# Reading a minibinder interface on a bacterial acylphosphatase

The binder covers a patch of β-strands and adjoining loops on a bacterial acylphosphatase, where a phenylalanine, a methionine and a threonine lie among glycines and exposed backbone. It is a 91-residue minibinder that meets this surface with its first two helices. Every structure and outcome here is computed rather than measured.

Target: MPTIATRRYLISGMVQGVGFRWFTQAEGNRLGVSGWVRNLPSGQVEAVARGTASQLDAFESMLRQGPDGAFVTDLHFSENSDDLTGLTSFEIRS

Starting binder: MSKEERRIMLVRQLKRILEAVRAGKKLGEPEKLVRLAVGHIERRFDRYGVKDEEAKNMVKNFLKENPKGDDKAVETLEKVIVELIKRFENQ

This is the structural model for those sequences.
């Protein structure tokens, strides 16, 4: 049985003001990954995502590409214990 | 937003762009890095209502002098961004 995990991504670069959050939401929903994405005051994008390792690996690959106009210079993730219970889709948060 | 607040936000955004350019050098995509960084600078000039024609000309002249966007262009762009930051900090 595939294991469900939750990962927190911090995405750095020229990543705000380029439709990154909408891109992330669309890819999360397409891949069956639930979670949320927001812009940080630091200039980074933060995403928290729940899915199988296979789903999260695909999701991460899309984040590293980003939408047109984005230039991702770094992506870090960690295992995350946030309770995403009840969340069935991918959301944009403030 | 006041003129002073716009200036502060512009400087903050230019510093973020500079950090991204510096971090992006290791990725081996200088043409993309230059193109995207210049685009981000220009959008910030528009967003914060920059009227400073010399600052705009610094960016235009950089593009004319560095049409290929190679590694040397990335180094020059860093210097241009540093000078833009200094210019707006001193207003």
């Amino acid at each position: 049985m595939p294991t469900i995990a939750t990962r927190r991504y911090l995405i750095s670069g020229m990543v705000q003001g380029v439709g990154f959050r909408w891109f992330t939401q669309a890819e999360g929903n397409r891949l069956g990954v639930s979670g949320w994405v927001r812009n940080l005051p630091s200039g980074q994008v933060e995403a928290v995502a729940r899915g199988t390792a296979s789903q999260l690996d695909a999701f991460e690959s899309m984040l590293r590409q980003g939408p047109d106009g984005a230039f991702v210079t770094d992506l870090h993730f960690s295992e995350n214990s946030d309770d995403l219970t009840g969340l069935t889709s991918f959301e944009i948060r403030s | 937003m006041s003129k002073e607040e716009r200036r502060i936000m512009l400087v903050r955004q230019l510093k973020r762009i500079l950090e991204a350019v510096r971090a992006g050098k290791k990725l081996g995509e200088p043409e993309k890095l230059v193109r995207l960084a210049v685009g981000h600078i220009e959008r910030r000039f528009d967003r914060y209502g920059v009227k400073d024609e010399e600052a705009k000309n610094m960016v235009k002249n950089f593009l004319k002098e560095n049409p290929k966007g190679d590694d040397k262009a990335v180094e020059t762009l860093e210097k241009v961004i540093v000078e833009l930051i200094k210019r707006f900090e001193n207003q």

In the starting model, binder helix 1 runs past the target's Pro41, Gly43, Gly13, Thr73 and Phe71, while helix 2 covers its Phe71, Gly69 and Met14. Each trial makes one swap in the current lead, the best design so far, and is judged against it.

## 1. Gly24→Asp

Engagement of the target by the Gly24→Asp variant is predicted to wane sharply. The binder's Gly24, in helix 1, only grazes the target's Phe71 and Thr73, and with aspartate there the complex cannot be modelled reliably. Glycine probably allows a close approach that leaves no room for a charged side chain.

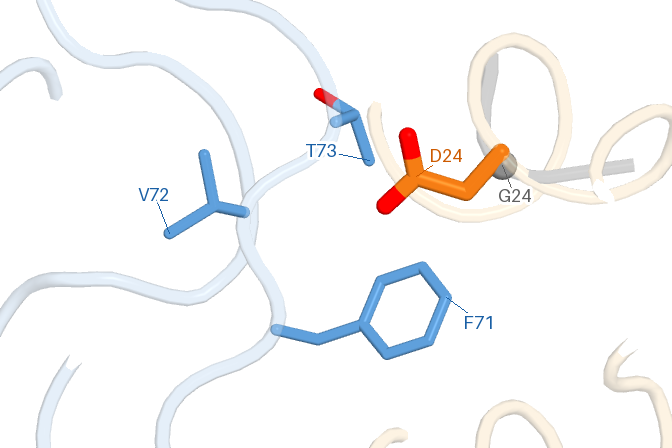
Gly24→Asp laid onto the earlier pose near target Phe71, Val72 and Thr73, with the old residue gray, the new one orange and the target's residues blue. In every panel, a dashed line is a polar contact in that particular model; the discussion ignores those that don't recur across predictions.

## 2. Leu27→Asn

If the binder undergoes Leu27→Asn, its complex is expected to form less readily. Leu27, in helix 1, rests against the target's Phe71 and Thr73. Asparagine keeps Phe71 but loses Thr73, and hydrogen-bonds to the backbone of target Val72, while binder Lys26 bonds to the Thr73 backbone. These polar gains apparently do not repay the lost nonpolar packing.

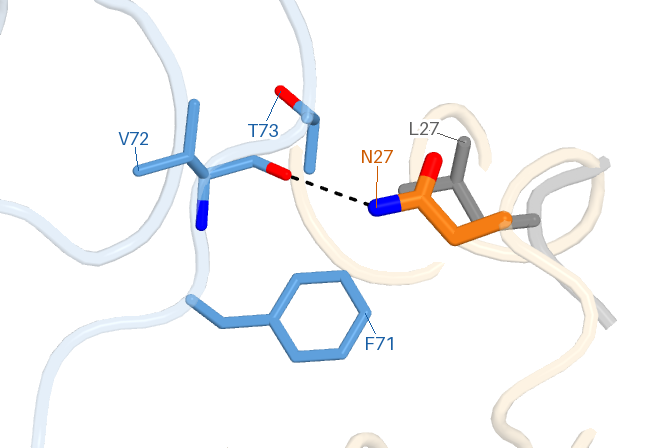
Leu27→Asn beside target Phe71, Val72 and Thr73.

## 3. Leu33→Ala

Applied to the current lead, Leu33→Ala disfavors binding in the prediction. Both residues touch the target's Phe71 from helix 2, but a methyl group presumably covers less of the ring. The design slips even though binder Ala20, Glu29 and Arg44 gain contacts with target Met14, Phe71 and the Gln16 backbone, respectively.

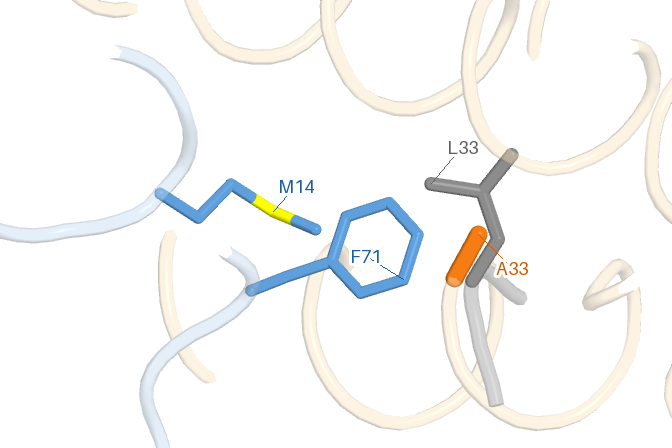
Leu33→Ala beside target Met14 and Phe71.

## 4. Leu27→Ile

Should the binder carry Leu27→Ile, its predicted affinity rises. Isoleucine meets the same target residues as leucine, Phe71 and Thr73, so the contacts alone do not explain the gain. Branching closer to the backbone may give the same nonpolar bulk a better fit. The Ile27 design becomes the current lead.

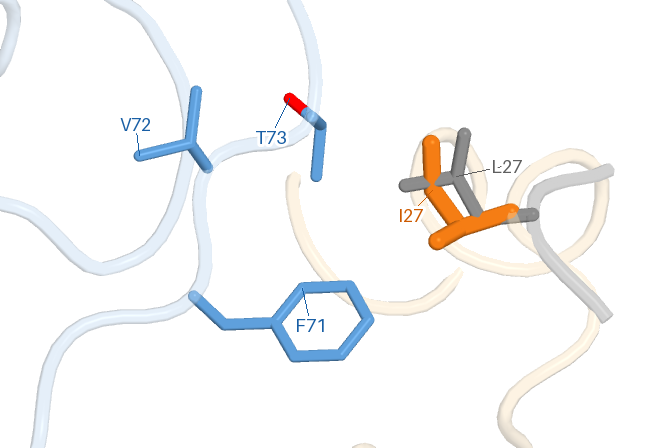
Leu27→Ile beside target Phe71, Val72 and Thr73.

## 5. Leu33→Ser

The Leu33→Ser mutant looks like a long step backward in the calculation. Leucine lies against the target's Phe71, whereas the serine variant finds no dependable placement. Serine is small, polar and less suited to a helix than alanine, so it may both uncover the ring and unsettle helix 2.

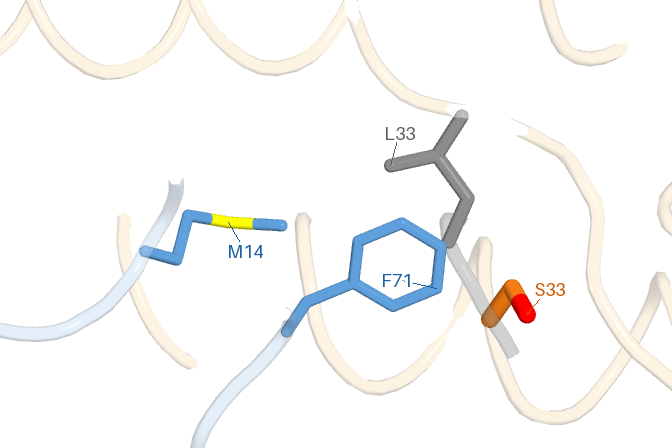
Leu33→Ser laid onto the earlier pose near target Met14 and Phe71.

## 6. Ile27→Thr

With Ile27→Thr, the binder is predicted to bind far less avidly. Threonine still touches the target's Phe71 but, like asparagine, lets go of Thr73. It shares isoleucine's β-branch, so branching alone seems insufficient: the position probably needs length and nonpolar character too.

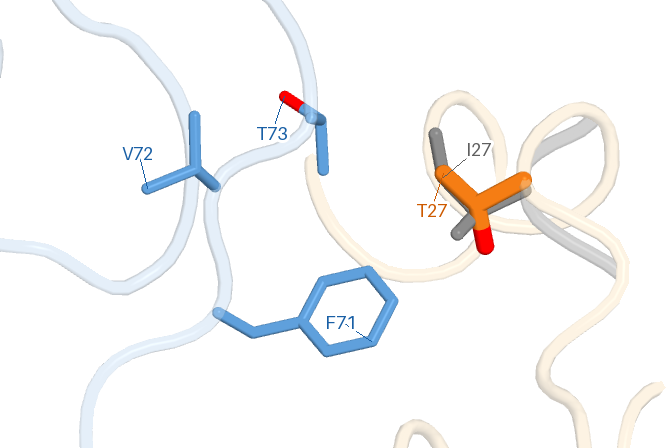
Ile27→Thr beside target Phe71, Val72 and Thr73.

## 7. Glu29→Lys

Modelled engagement by the Glu29→Lys variant stays about the same. Glu29, in the loop between the binder's first two helices, just brushes the target's Phe71, and lysine settles against it more fully. Neither that contact nor the reversed charge seems to matter much, and the current lead keeps Glu29.

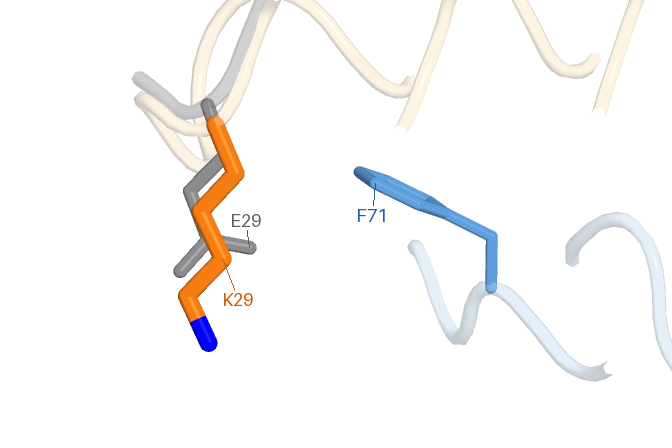
Glu29→Lys beside target Phe71.

## 8. Lys32→Trp

If the binder undergoes Lys32→Trp, the complex is expected to form much less readily. Lys32, in helix 2, leans on the target's Phe71, plausibly through its flexible hydrocarbon stem. Tryptophan might seem a natural partner for that ring, but it yields no convincing bound arrangement, perhaps because the rigid indole cannot bend out of the way.

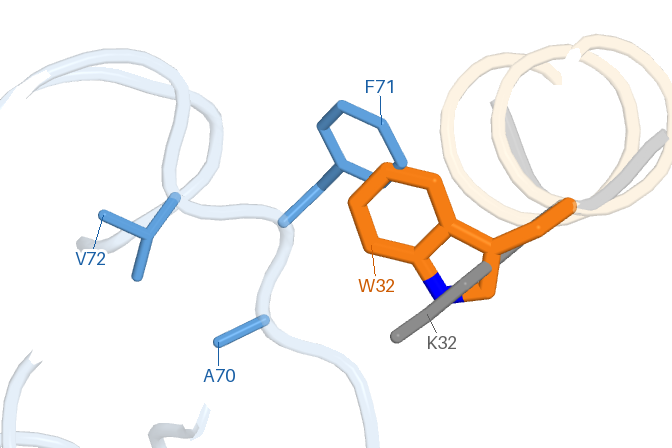
Lys32→Trp laid onto the earlier pose near target Ala70, Phe71 and Val72.

## 9. Leu36→Phe

Applied to the current lead, Leu36→Phe strongly disfavors predicted binding. Leu36, in helix 2, sits against the target's Gly69 and Phe71, and with phenylalanine the binder's position becomes uncertain. Contact with a glycine means lying close to the target's backbone, where an aromatic ring may not fit.

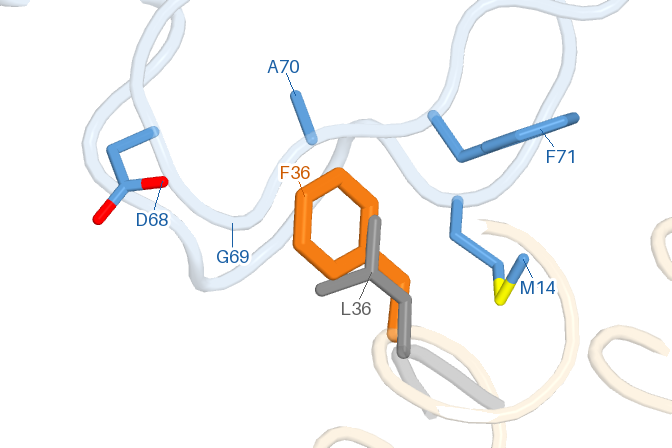
Leu36→Phe beside target Met14, Gly69, Ala70 and Phe71.

## 10. Ala37→Glu

Should the binder carry Ala37→Glu, its computed affinity falls steeply. Ala37 presents a methyl group from helix 2 to the target's Met14, while the glutamate variant has no trustworthy bound model. A longer, charged side chain likely crowds the methionine and loses water without gaining a polar partner.

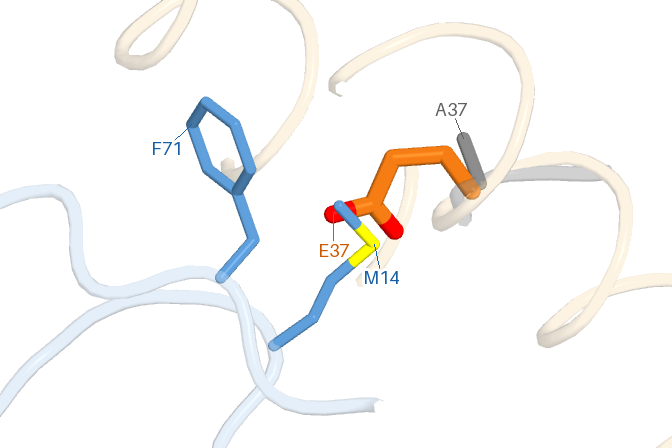
Ala37→Glu laid onto the earlier pose near target Met14 and Phe71.

## 11. Leu36→Gly

The Leu36→Gly mutant looks like a major setback in the model. Glycine gives up the target's Gly69 and Phe71 and only skims Met14. Binder Ala20 and His40 pick up target Met14 and Val18, respectively, without rescuing the design. Removing the side chain probably leaves a gap and loosens the helix, so this position can apparently be underfilled as well as overfilled.

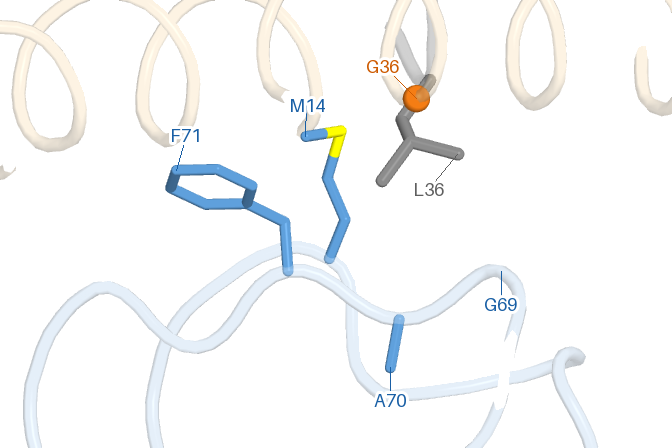
Leu36→Gly beside target Met14, Gly69, Ala70 and Phe71.

## 12. His40→Ile

With His40→Ile, the binder may well bind less avidly, by prediction. His40, in helix 2, lies against the target's Met14 and hydrogen-bonds to the backbone of its Gly69. Isoleucine keeps Met14 and adds target Val18, while binder Glu29 gains Phe71, but the hydrogen bond is gone. That bond seems worth more than the added packing.

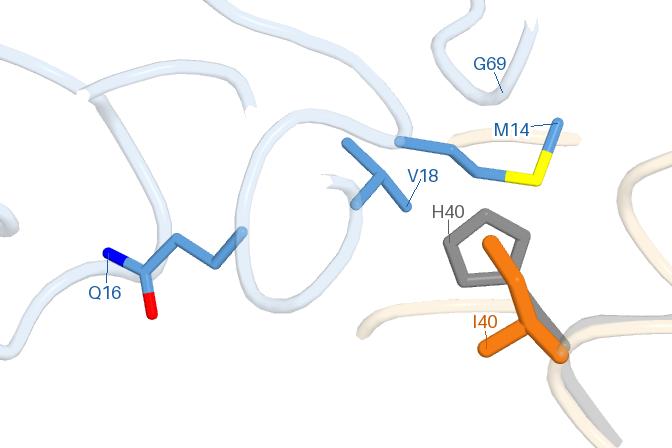
His40→Ile beside target Met14, Gln16, Val18 and Gly69.

## 13. Ile27→Tyr

Engagement by the Ile27→Tyr variant is computed to drop sharply. Tyrosine retains the target's Phe71 and Thr73 and adds a hydrogen bond to the Thr73 backbone, while binder Ala20 gains target Met14. These contacts do not account for the loss. The large ring may strain a site better shaped for a medium-sized aliphatic residue.

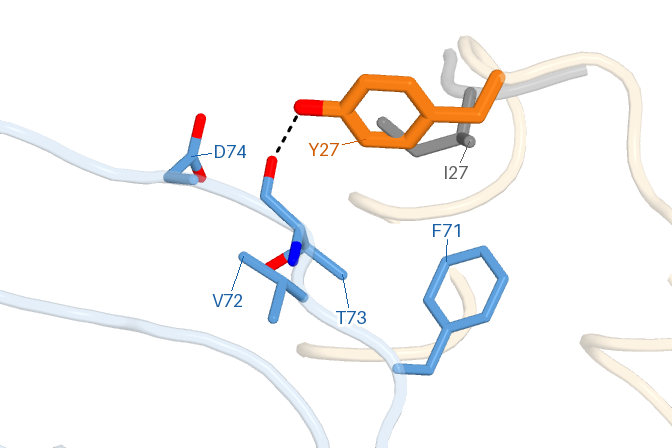
Ile27→Tyr beside target Phe71, Val72, Thr73 and Asp74.

## 14. Leu36→Trp

If the binder undergoes Leu36→Trp, the modelled complex forms far less readily. Leucine's contacts with the target's Gly69 and Phe71 give way to an unresolved binding mode. This echoes phenylalanine and strengthens the inference that there is too little space here for an aromatic side chain.

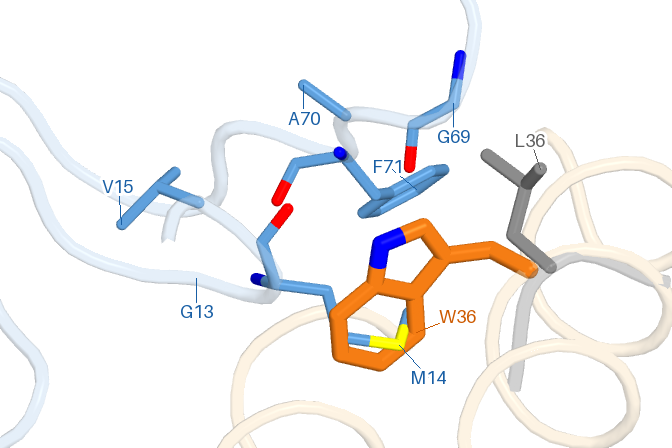
Leu36→Trp laid onto the earlier pose near target Met14, Gly69, Ala70 and Phe71.

## 15. Leu36→Val

Applied to the current lead, Leu36→Val is predicted to favor binding. Although smaller than leucine, valine keeps the target's Gly69 and Phe71 and also reaches Met14 and Ala70. Binder Ala20 gains Met14 and Glu29 gains Phe71, while binder Arg16 loses target Gly43. A shorter side chain may let helix 2 sit closer without leaving a gap. This design, with Ile27 and Val36, becomes the current lead.

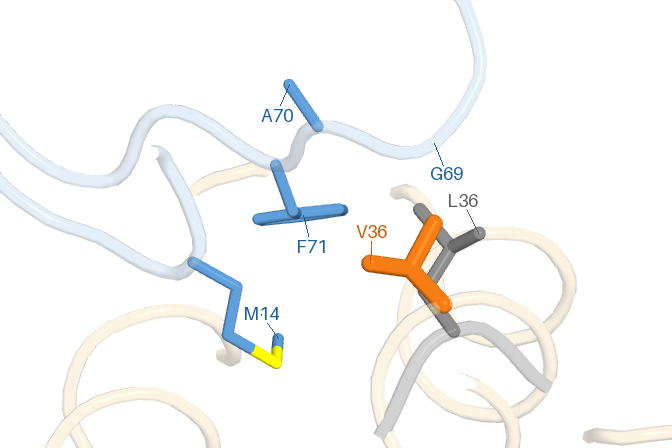
Leu36→Val beside target Met14, Gly69, Ala70 and Phe71.

## 16. His40→Lys

Should the binder carry His40→Lys, its expected affinity falls a long way. Histidine both touches the target's Met14 and bonds to the Gly69 backbone, whereas the lysine variant cannot be placed with any certainty. Lysine can donate hydrogen bonds, but its flexible, charged chain probably cannot reproduce the ring's combination of packing and direction.

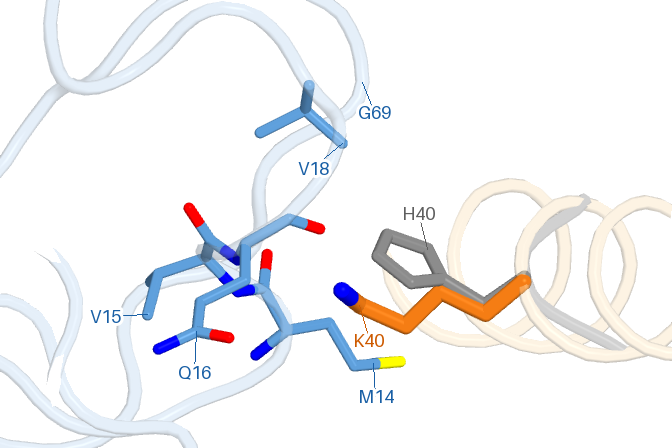
His40→Lys laid onto the earlier pose near target Met14, Gln16, Val18 and Gly69.

## 17. Gln13→Asp

The Gln13→Asp mutant looks like an improvement in the prediction. Neither residue at this helix 1 position holds a lasting contact with the target, so the contacts offer no explanation. An indirect effect on the binder's charge or conformation is possible. Asp13 joins Ile27 and Val36 in the current lead.

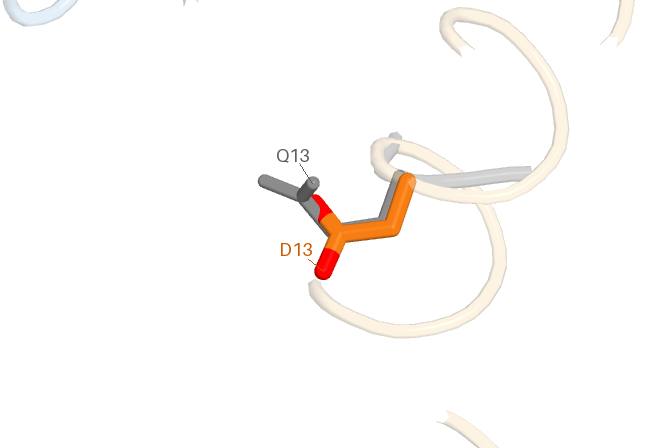
Gln13→Asp, with no target residue close enough to be drawn.

## 18. Gly24→Asp

With Gly24→Asp, the current lead is expected to bind much less avidly. Glycine again lightly touches the target's Phe71 and Thr73, and aspartate again leaves the complex ill-defined. The swaps adopted since trial 1 appear not to have made room for it.

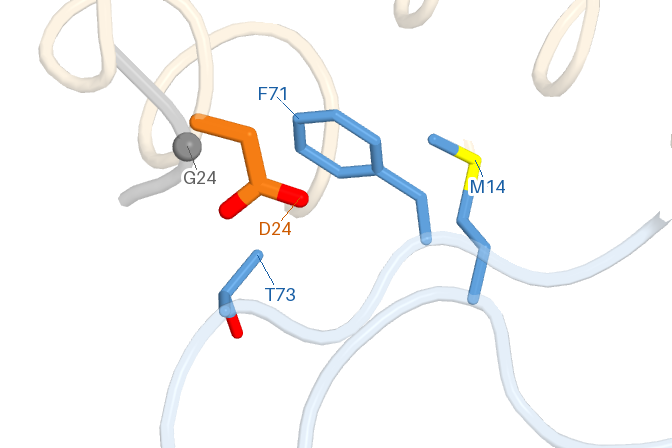
Gly24→Asp beside target Met14, Phe71 and Thr73.

## 19. Leu33→Glu

Predicted engagement by the Leu33→Glu variant wanes. Glutamate still touches the target's Phe71, but brings a charge where leucine offers only hydrocarbon. Its loss, like alanine's, is milder than serine's, though each is judged against a different lead. Leucine probably covers the ring best, while glutamate and alanine at least suit a helix.

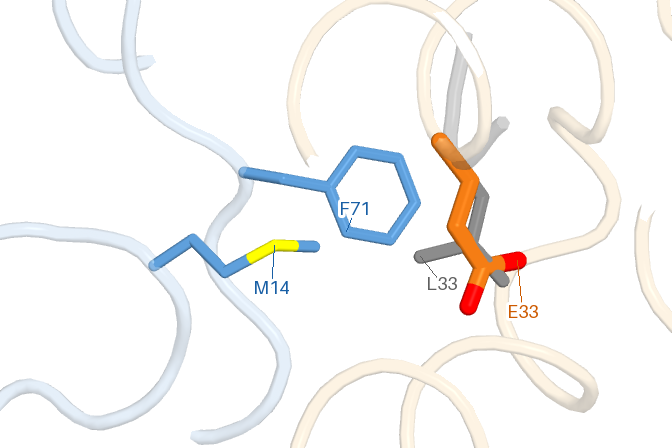
Leu33→Glu beside target Met14 and Phe71.

## What this target wants from a binder

The best design overall carries Gln13→Asp, Leu27→Ile and Leu36→Val. It is predicted to bind far better than the starting design, and its interface is modelled with confidence.

Final binder: MSKEERRIMLVRDLKRILEAVRAGKKIGEPEKLVRVAVGHIERRFDRYGVKDEEAKNMVKNFLKENPKGDDKAVETLEKVIVELIKRFENQ

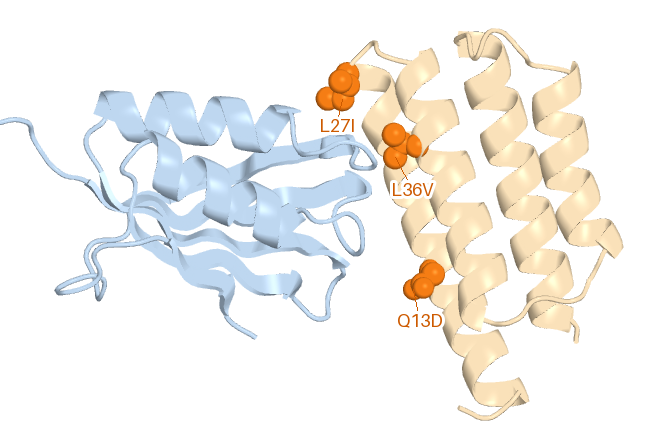
The whole final complex, with the target pale blue, the binder pale orange and the side chains that differ from the start as orange spheres.

The predictions favor a close, largely nonpolar fit around the target's Phe71, Met14 and Thr73. On the binder, that means a medium-sized aliphatic residue at 27, best isoleucine, bridging Phe71 and Thr73; leucine at 33 against Phe71; and a compact valine at 36 spanning Met14, Gly69, Ala70 and Phe71. They also favor keeping Gly24 and Ala37 small, Lys32 slender, and histidine at 40 for its Met14 contact and Gly69 backbone bond. Position 29 accepts glutamate or lysine, and Asp13 helps for reasons that remain unclear.

Other binder residues complete the modelled interface without having been varied. Ala20 touches target Gly13 and Met14, Ala23 touches Thr73, and Arg16 bonds to the Pro41 backbone. Lys26 bonds to the Thr73 backbone and forms a salt bridge with target Asp74.

The predictions argue against aromatic rings at binder positions 27, 32 and 36, acidic side chains at 24, 33 and 37, small or polar replacements at 27 and 33, glycine at 36, and isoleucine or lysine at 40. Extra contacts often accompany a poorer outcome here, so what the models favor is a side chain whose size and chemistry match its space.